Student: Our target is ADP-ribosylation factor GTPase-activating protein 1, and our binder is a 66-residue minibinder.
Target sequence: MASPRTRRVLKEVRTQDENNTCFECGAFNPQWVSVTYGIWICLECSGKHRGLGVHLSFVRSVTMDKWKDIELEKMKAGGNGKFRLFLELQEDYDPNWTLQDKYNSRAAALFRDKGARPEGEGTHPERDASPPQGTPSGT
Starting binder sequence: SMKERIIKRLEKLQKQLKNQPSLLSFILYLLRRAKATSDKSPRAKKIFNIIDKRVKKLEKEAAKLQ

In silico complex, binder last:
């Protein structure tokens, strides 16, 4: 079960960055996340994300899982709006991607790499739209 | 130019929403992308159109908070 503190943090984050609707299908009030991208997803889409494998998407329940601080920081750094914008700005972006193609894309891989690597500060000025390393945690 | 207008609108939003940390974070991200995109880039028009859509949404949010 998520702690009271975890639930309070996630309740605040949910109000931000278009997180109150499922990233994939738009369903209201998603109760699941993909920590990998900091995105909020509904139950049905969470099942599809689990089918991708943990190397492509790490799924958590907002209420049923225990959360680590690093996972909460990833949720603060990401977001539905940020990830949607990031994807749209990439050269390989395809609005008609299947779920599998989207999360195997170079765009998705780039987002995972920049968020996961301490020294992954971009040296390629404008080939990507990722947030800077040390992405603002919001408040 | 489209770039100059977008930057001017983002800077106005930055002032209007300085007390909204989440929105300010996103505004600063958009501002960085807009400034880094050359008008001569082959994708400049597409990139600025994508950014413009986000700026319009932020302007609606700013109006609600005023």
């Amino acid at each position: 079960m998520a702690s009271p503190r975890t639930r309070r943090v996630l309740k605040e984050v949910r109000t931000q960055d278009e997180n109150n609707t499922c990233f994939e299908c738009g369903a209201f009030n998603p109760q699941w996340v993909s920590v990998t991208y900091g995105i909020w997803i509904c139950l049905e889409c969470s099942g599809k994300h689990r089918g991708l494998g943990v190397h492509l998407s790490f799924v958590r329940s907002v209420t049923m899982d225990k959360w680590k601080d690093i996972e909460l920081e990833k949720m603060k750094a990401g977001g539905n709006g940020k990830f949607r914008l990031f994807l749209e700005l990439q050269e390989d972006y395809d609005p008609n991607w299947t779920l599998q193609d989207k999360y195997n894309s170079r765009a998705a891989a780039l987002f995972r790499d920049k968020g996961a690597r301490p020294e992954g500060e971009g040296t390629h000025p404008e080939r990507d739209a990722s947030p800077p390393q040390g992405t603002p945690s919001g408040t | 130019s489209m770039k100059e207008r977008i930057i001017k609108r983002l800077e106005k939003l930055q002032k209007q929403l300085k007390n909204q940390p989440s929105l300010l974070s996103f505004i600063l991200y958009l501002l960085r992308r807009a400034k880094a995109t050359s008008d001569k880039s082959p994708r400049a028009k597409k990139i600025f159109n994508i950014i413009d859509k986000r700026v319009k949404k932020l302007e609606k949010e700013a109006a609600k908070l005023q």
Which part of the target does this binder sit on?

Tutor: In the model it lies mainly against a target helix carrying K82, L85, E88 and L89, with help from the loop residues E18 and E91 and from Q16. The binder uses two of its helices. On helix 2, S22 touches the target's Q16, F26 rests on K82 and L85, and Y29 and L30 both press on L85. On helix 3, I47 covers L89, I50 covers E88 and L89, and R43 packs against E91 and hydrogen-bonds to the backbone of L89. Two salt bridges complete the picture: R54 with E88, and K57 with E18. So the site mixes greasy leucines with charged neighbours. All of these structures and outcomes are computer predictions; none has been measured in an experiment.

Student: Start with S25→A on helix 2, where the binder's serine sits near the target's K82. How does that variant do?

Tutor: It is predicted to bind more weakly than the starting design, which therefore remains the parent sequence. S25 makes only a slight contact with K82, and A25 makes no lasting one, while the modelled pose moves a little. Alanine has no hydroxyl, so a likely reason is that the small polar side chain was doing something useful beside a charged lysine.

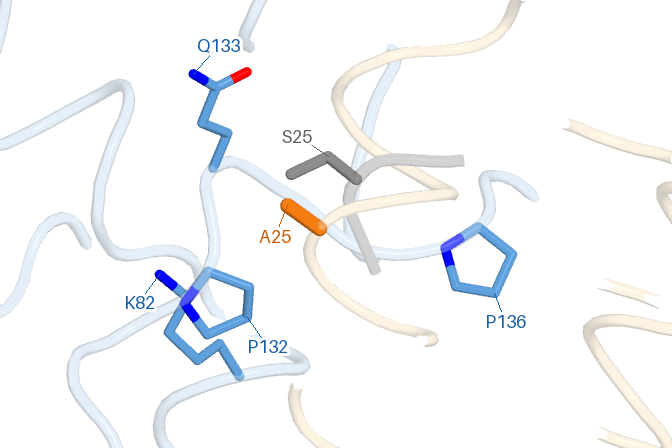
Close-up of S25→A, with the old side chain in gray, the new one in orange and the target's residues, including K82, in blue. Each close-up shows one of several predicted models, with close polar atoms joined by dashes; a bond that most other predictions lack is treated as absent in the text.

Student: Next is R54→K on helix 3. Both residues are positively charged, and R54 faces the target's L85 and E88. What happens?

Tutor: This substitution is expected to hurt badly, and the parent sequence stays the same. Yet K54 still packs against L85 and still forms the salt bridge with E88, so the listed contacts don't explain the size of the drop. The safe reading is that keeping the charge isn't enough here: the model favors arginine itself.

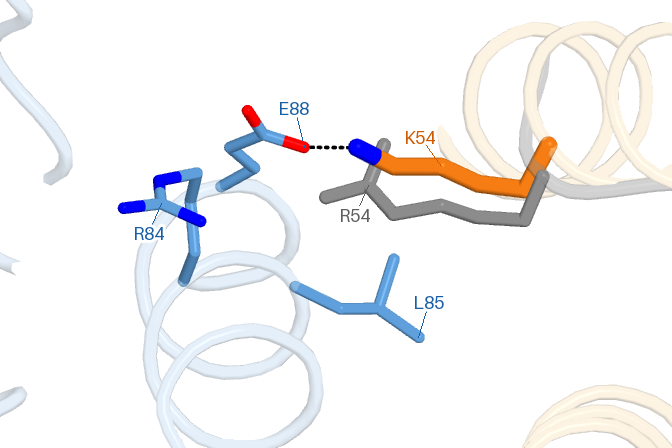
Close-up of R54→K beside the target's L85 and E88.

Student: What about Y29→R, back on helix 2? The tyrosine leans on L85.

Tutor: The variant underperforms the parent sequence in silico by a wide margin, so it isn't kept. Y29 offers an aromatic ring to a greasy leucine. For R29 the model gives no pose it can stand behind, so there are no new contacts to read. A plausible reason is that a charged side chain suits L85 less well than an aromatic one.

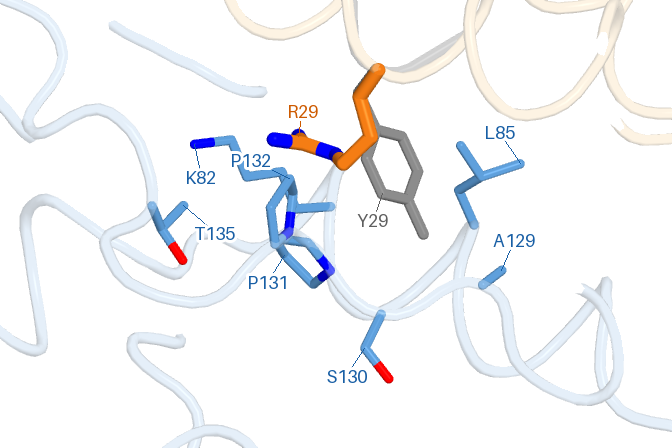
Close-up of Y29→R, laid onto the parent's pose, near the target's K82 and L85.

Student: Now two substitutions together at the far end of helix 2: R32→E and R33→K. R32 has no steady contact with the target, and R33 only brushes L89.

Tutor: The pair is predicted to bind better, and it becomes the new parent sequence. E32 still makes no steady contact. K33 now packs against L89, although it also comes near the target's K114, which carries the same charge. The pose shifts as well. The firmer contact with L89 may contribute, but the two changes arrived together, so neither can be given the credit.

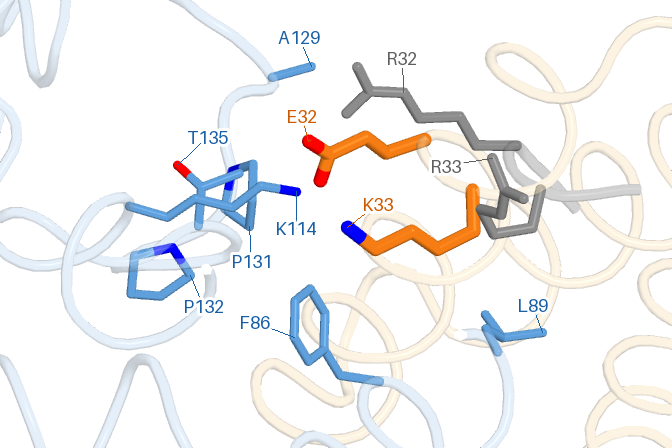
Close-up of R32→E and R33→K, with the target's F86, L89 and K114 among the residues drawn.

Student: On that new parent, consider L28→F with R54→V. L28 on helix 2 has no steady contact with the target, while R54 has its packing on L85 and its salt bridge with E88.

Tutor: Together they are expected to reduce affinity greatly, and the parent sequence is unchanged. The model settles on no reliable pose for either new side chain. Valine is uncharged, so it can't replace the salt bridge with E88, which is one likely cause. The share due to F28 can't be separated out.

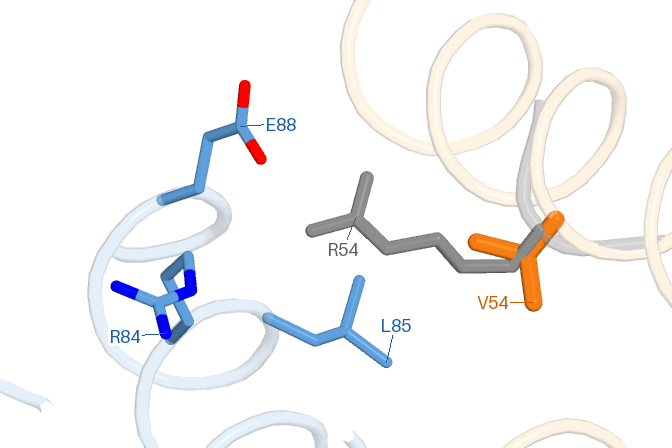
Close-up of R54→V, laid onto the parent's pose, beside the target's L85 and E88.

Student: S22→Y puts a large aromatic residue near the start of helix 2, where the serine touches the target's Q16. Does it help?

Tutor: Not on this parent: it is predicted to bind far more weakly, and the serine stays. S22 has a small contact with Q16, whereas Y22 has no trustworthy placement. Tyrosine is much bulkier than serine, so lack of room in this pose is a possible reason, though the contacts can't confirm it.

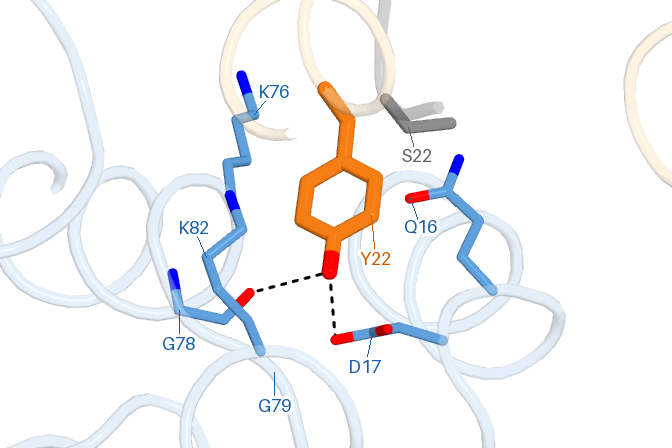
Close-up of S22→Y, with the target's Q16, K76 and K82 among the residues drawn.

Student: And P21→V, one position earlier? P21 doesn't make steady contact with the target.

Tutor: This one is also expected to hurt, and by a large amount, so P21 is retained. No dependable pose comes out for V21. Since the proline wasn't holding the target in the first place, the contacts leave the result unexplained. It does show that a position can matter in the predictions without touching the target.

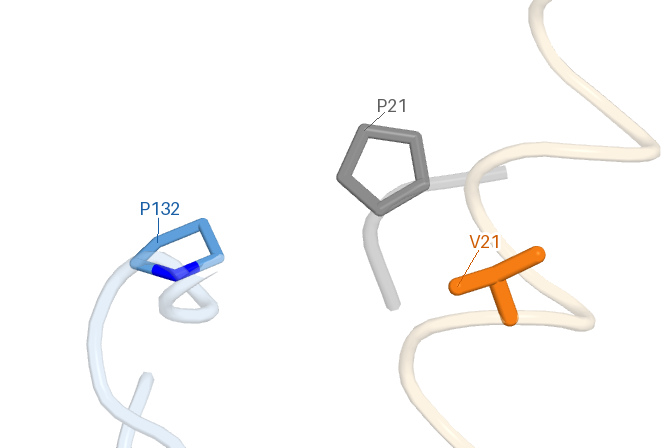
Close-up of P21→V, laid onto the parent's pose, near the target's P132.

Student: S22→T is a gentler change at position 22, since it keeps the hydroxyl and adds only a little bulk. How does it compare?

Tutor: It underperforms in silico, again by a lot, and the parent sequence holds. S22 touches the target's Q16, and T22 gets no confident placement. The two side chains are so alike that nothing in the contacts accounts for such a large loss.

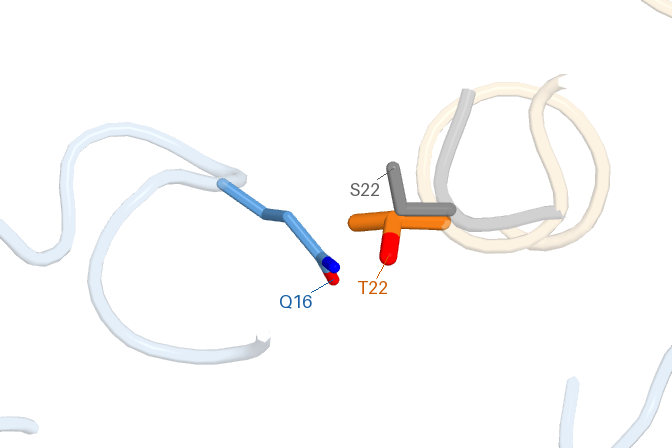
Close-up of S22→T, laid onto the parent's pose, beside the target's Q16.

Student: Then P21→T together with F26→V. F26 is the helix 2 aromatic that rests on the target's K82 and L85.

Tutor: The double variant is predicted to bind much worse, so both original residues stay. T21 makes no steady contact, just like P21. V26 still packs on K82 but no longer on L85. The pose shifts too: Y29 gains packing on L89, while R54 loses its salt bridge with E88 and K33 moves away from K114. Valine is smaller than phenylalanine and not aromatic, which may explain the lost packing on L85. Still, the changes came as a pair, and P21→V alone also did very badly, so F26→V can't take all the blame.

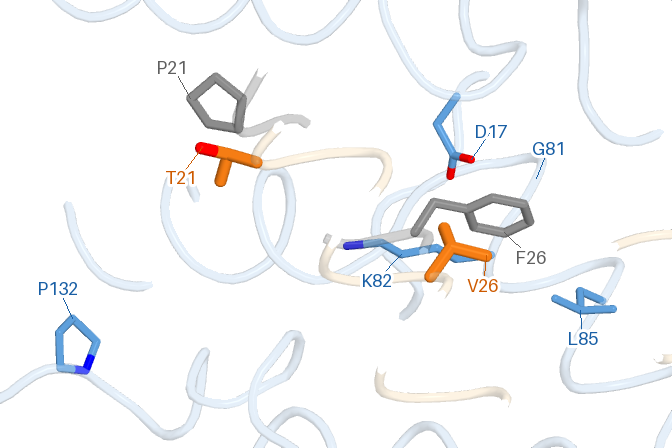
Close-up of P21→T and F26→V, with the target's K82 and L85 among the residues drawn.

Student: Back to position 25, with S25→R. In the current parent, the serine hydrogen-bonds to the target's K82.

Tutor: That substitution is expected to reduce affinity sharply, and S25 remains. R25 has no well-defined pose in the model. The likely trouble is charge: arginine and K82 are both positive, so they should repel each other, and arginine is also far larger than serine. Along with the weaker S25→A variant, this favors a small polar residue here.

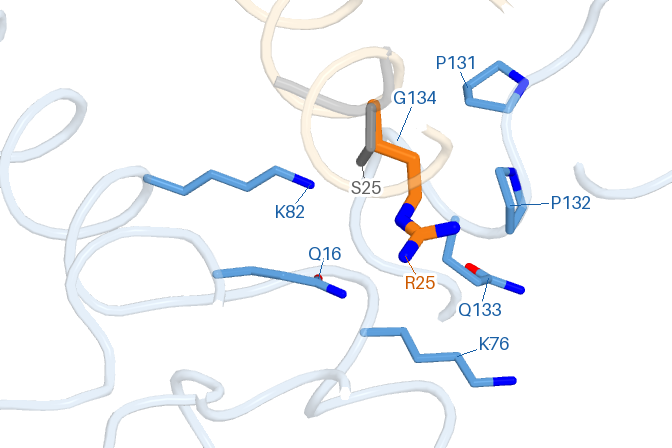
Close-up of S25→R, laid onto the parent's pose, near the target's K76 and K82.

Student: What about E32→L? That glutamate came in with the earlier pair and has no steady contact with the target.

Tutor: It is predicted to bind far more weakly, so the parent sequence keeps E32. L32 makes no steady contact either. The pose shifts, and K33 is no longer close to the like-charged K114, which by itself shouldn't be harmful. The contacts therefore don't explain the loss. What we can say is that the model prefers glutamate to leucine here, not that glutamate was what made the earlier pair work.

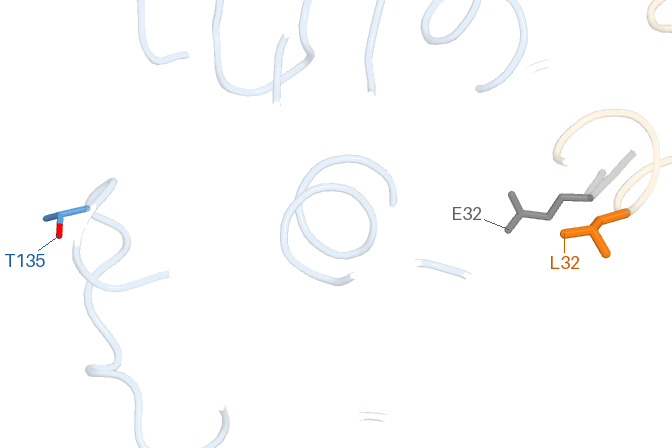
Close-up of E32→L, with the target's T135 drawn.

Student: L30→D is next, on helix 2, where the leucine packs on the target's L85.

Tutor: The model expects this to hurt severely, and L30 stays in the parent sequence. L30 and L85 make a greasy pair, but D30 has no reliable pose. Aspartate is charged and has little to offer a hydrophobic leucine, which is the probable reason.

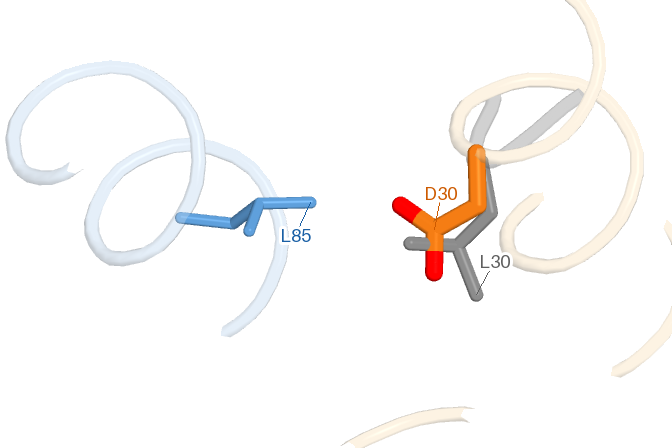
Close-up of L30→D, laid onto the parent's pose, beside the target's L85.

Student: Now helix 3 and I50→L. Both residues are hydrophobic and about the same size, and I50 packs on E88 and L89.

Tutor: The variant outperforms its parent in silico and takes over as the parent sequence. L50 keeps the packing on E88 and L89, so the visible differences lie elsewhere. As the pose shifts, Y29 leaves L85, packs on F86 and hydrogen-bonds to Q90, while the side chain of K33 hydrogen-bonds to the backbone of L89. In exchange, S22 loses its packing on Q16 and S25 its hydrogen bond to K82. The new contacts from Y29 and K33 may outweigh those losses.

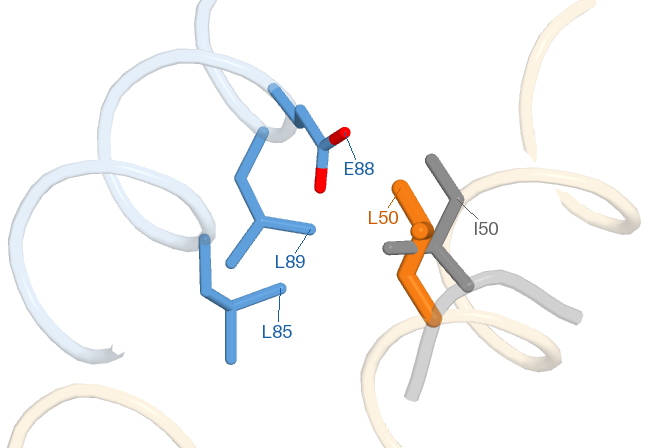
Close-up of I50→L, beside the target's L85, E88 and L89.

Student: On this shifted parent, S22→Y comes up again. The serine's side chain now hydrogen-bonds to the backbone of K76, and its own backbone hydrogen-bonds to K82. Is the answer the same as before?

Tutor: No, this time it is predicted to bind more tightly, and Y22 joins the parent sequence. Y22 hydrogen-bonds to E73, packs on K76 and A77, and keeps the backbone hydrogen bond to K82. Tyrosine is larger and aromatic, yet still has a hydroxyl, so it can pack and make a polar contact at once. The same substitution failed on the earlier parent, which suggests that its value depends on the pose around it.

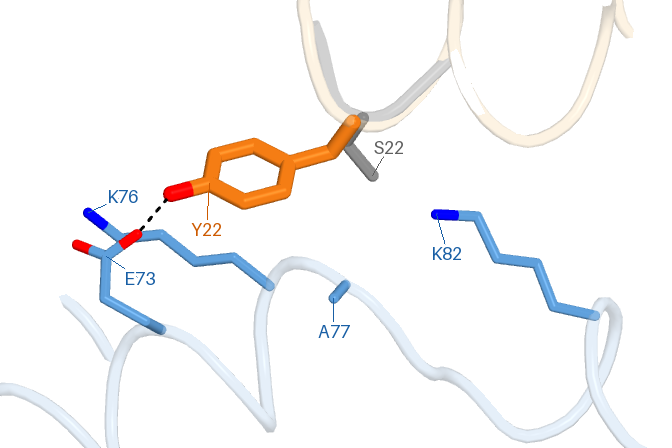
Close-up of S22→Y on the later parent, beside the target's E73, K76, A77 and K82.

Student: Let's take two helix 3 positions together: L50→V and R54→F. In this parent, R54 packs on L85 and has its salt bridge with the target's D17.

Tutor: The pair is expected to reduce affinity a great deal, so neither is carried forward. V50 packs on L85 and L89 but loses E88. F54 packs on G81, K82 and L85, but it has no charge with which to keep the salt bridge to D17. Y22 also loses its backbone hydrogen bond to K82. The missing charge is a reasonable suspect, but this variant can't separate it from the change at position 50.

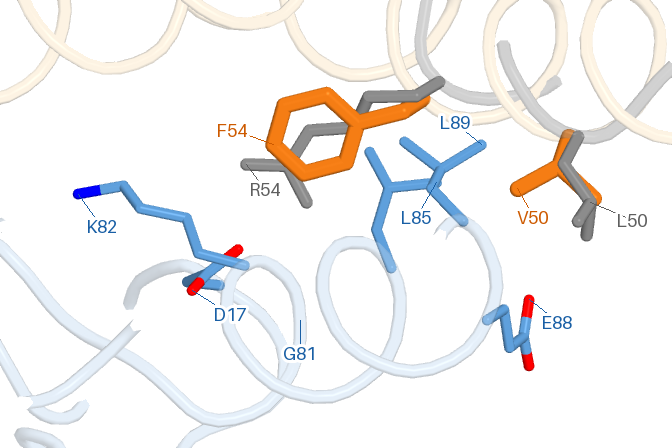
Close-up of L50→V and R54→F, with the target's D17, K82, L85 and E88 among the residues drawn.

Student: Another pair: Y22→S, which restores the original serine, and L50→K, which puts a positive charge near E88.

Tutor: It is predicted to bind much worse, and the parent sequence stands. S22 returns to its hydrogen bonds with the backbone of K76 and with K82, giving up E73 and the packing on K76 and A77. K50 still packs on E88 and L89, and even adds a salt bridge with E88. Undoing Y22 should cost something, but the drop looks larger than the gain Y22 brought, so K50 probably hurts too. A charged residue facing L89 would fit that.

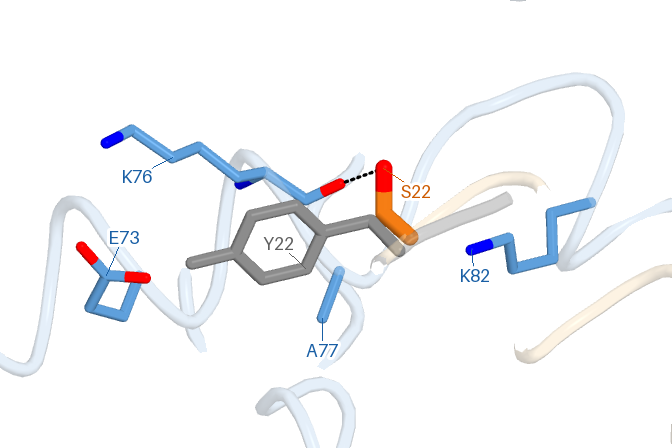
Close-up of Y22→S, from the variant that also carries L50→K, beside the target's E73, K76, A77 and K82.

Student: Finally, L50→V on its own. How does that substitution fare?

Tutor: It is expected to hurt badly even alone, so L50 remains. L50 packs on E88 and L89, while V50 has no confident pose. Valine is smaller than either leucine or isoleucine, so it probably fills this spot less well. That also means V50 could account for much of the loss in the earlier pair with F54.

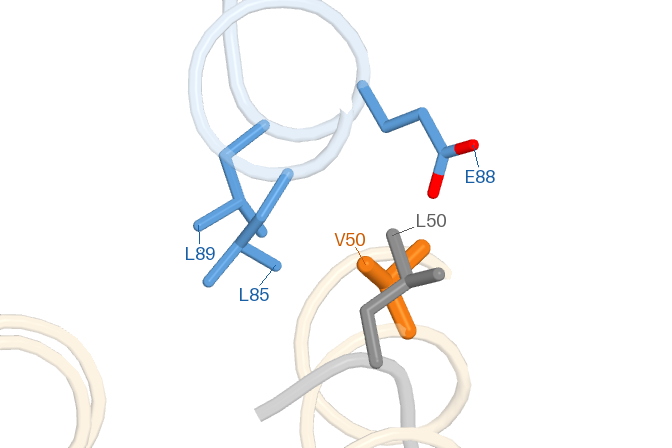
Close-up of L50→V, beside the target's L85, E88 and L89.

Student: So which sequence comes out on top overall?

Tutor: The parent carrying S22→Y, R32→E, R33→K and I50→L, which is predicted to bind far better than the starting design.
Final binder sequence: SMKERIIKRLEKLQKQLKNQPYLLSFILYLLEKAKATSDKSPRAKKIFNLIDKRVKKLEKEAAKLQ

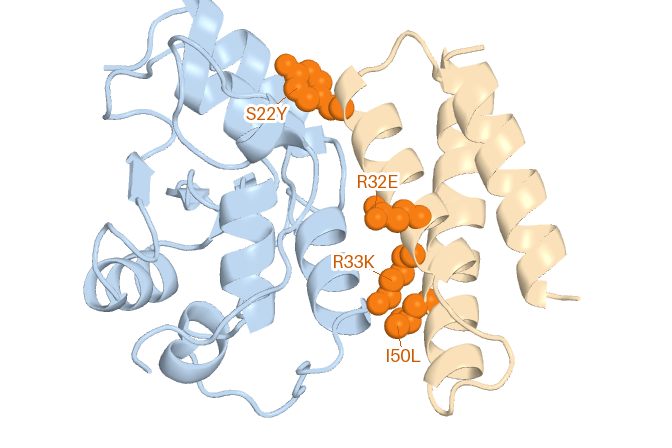
The whole final complex, with the target in pale blue, the binder in pale orange and the side chains that differ from the start shown as orange spheres.

Student: What does this target want from a binder, then?

Tutor: The predictions favor a greasy core with polar and charged contacts around it. On helix 2, L30 should stay hydrophobic to meet L85, and aspartate there is a poor choice. F26 packs on K82 and L85, and a large aromatic looks best, though its only test was shared with a change at P21. Y29 should not become arginine; in the final pose it packs on F86 and hydrogen-bonds to Q90. K33 reaches L89 by both packing and a hydrogen bond to its backbone, but its own share of the gain is unproven.

On helix 3, position 50 wants a hydrophobic side chain of full size: leucine beats isoleucine, valine is too small, and lysine probably hurts. I47 and I51 also cover L89, though neither was varied. R54 packs on L85 and pairs with D17, and every replacement did much worse, lysine included, although valine and phenylalanine were tried only in pairs. K57 keeps its salt bridge with E18 and was never changed.

Near K82, keep position 25 small and polar, and avoid adding positive charge. Tyrosine at position 22 is favored only in the later pose, where it reaches E73, K76 and A77. Last, leave P21 and E32 alone unless there is good reason: neither touches the target steadily, yet the changes tried at each went with large predicted losses. An edit that fails on one parent may be worth another look once the pose has moved.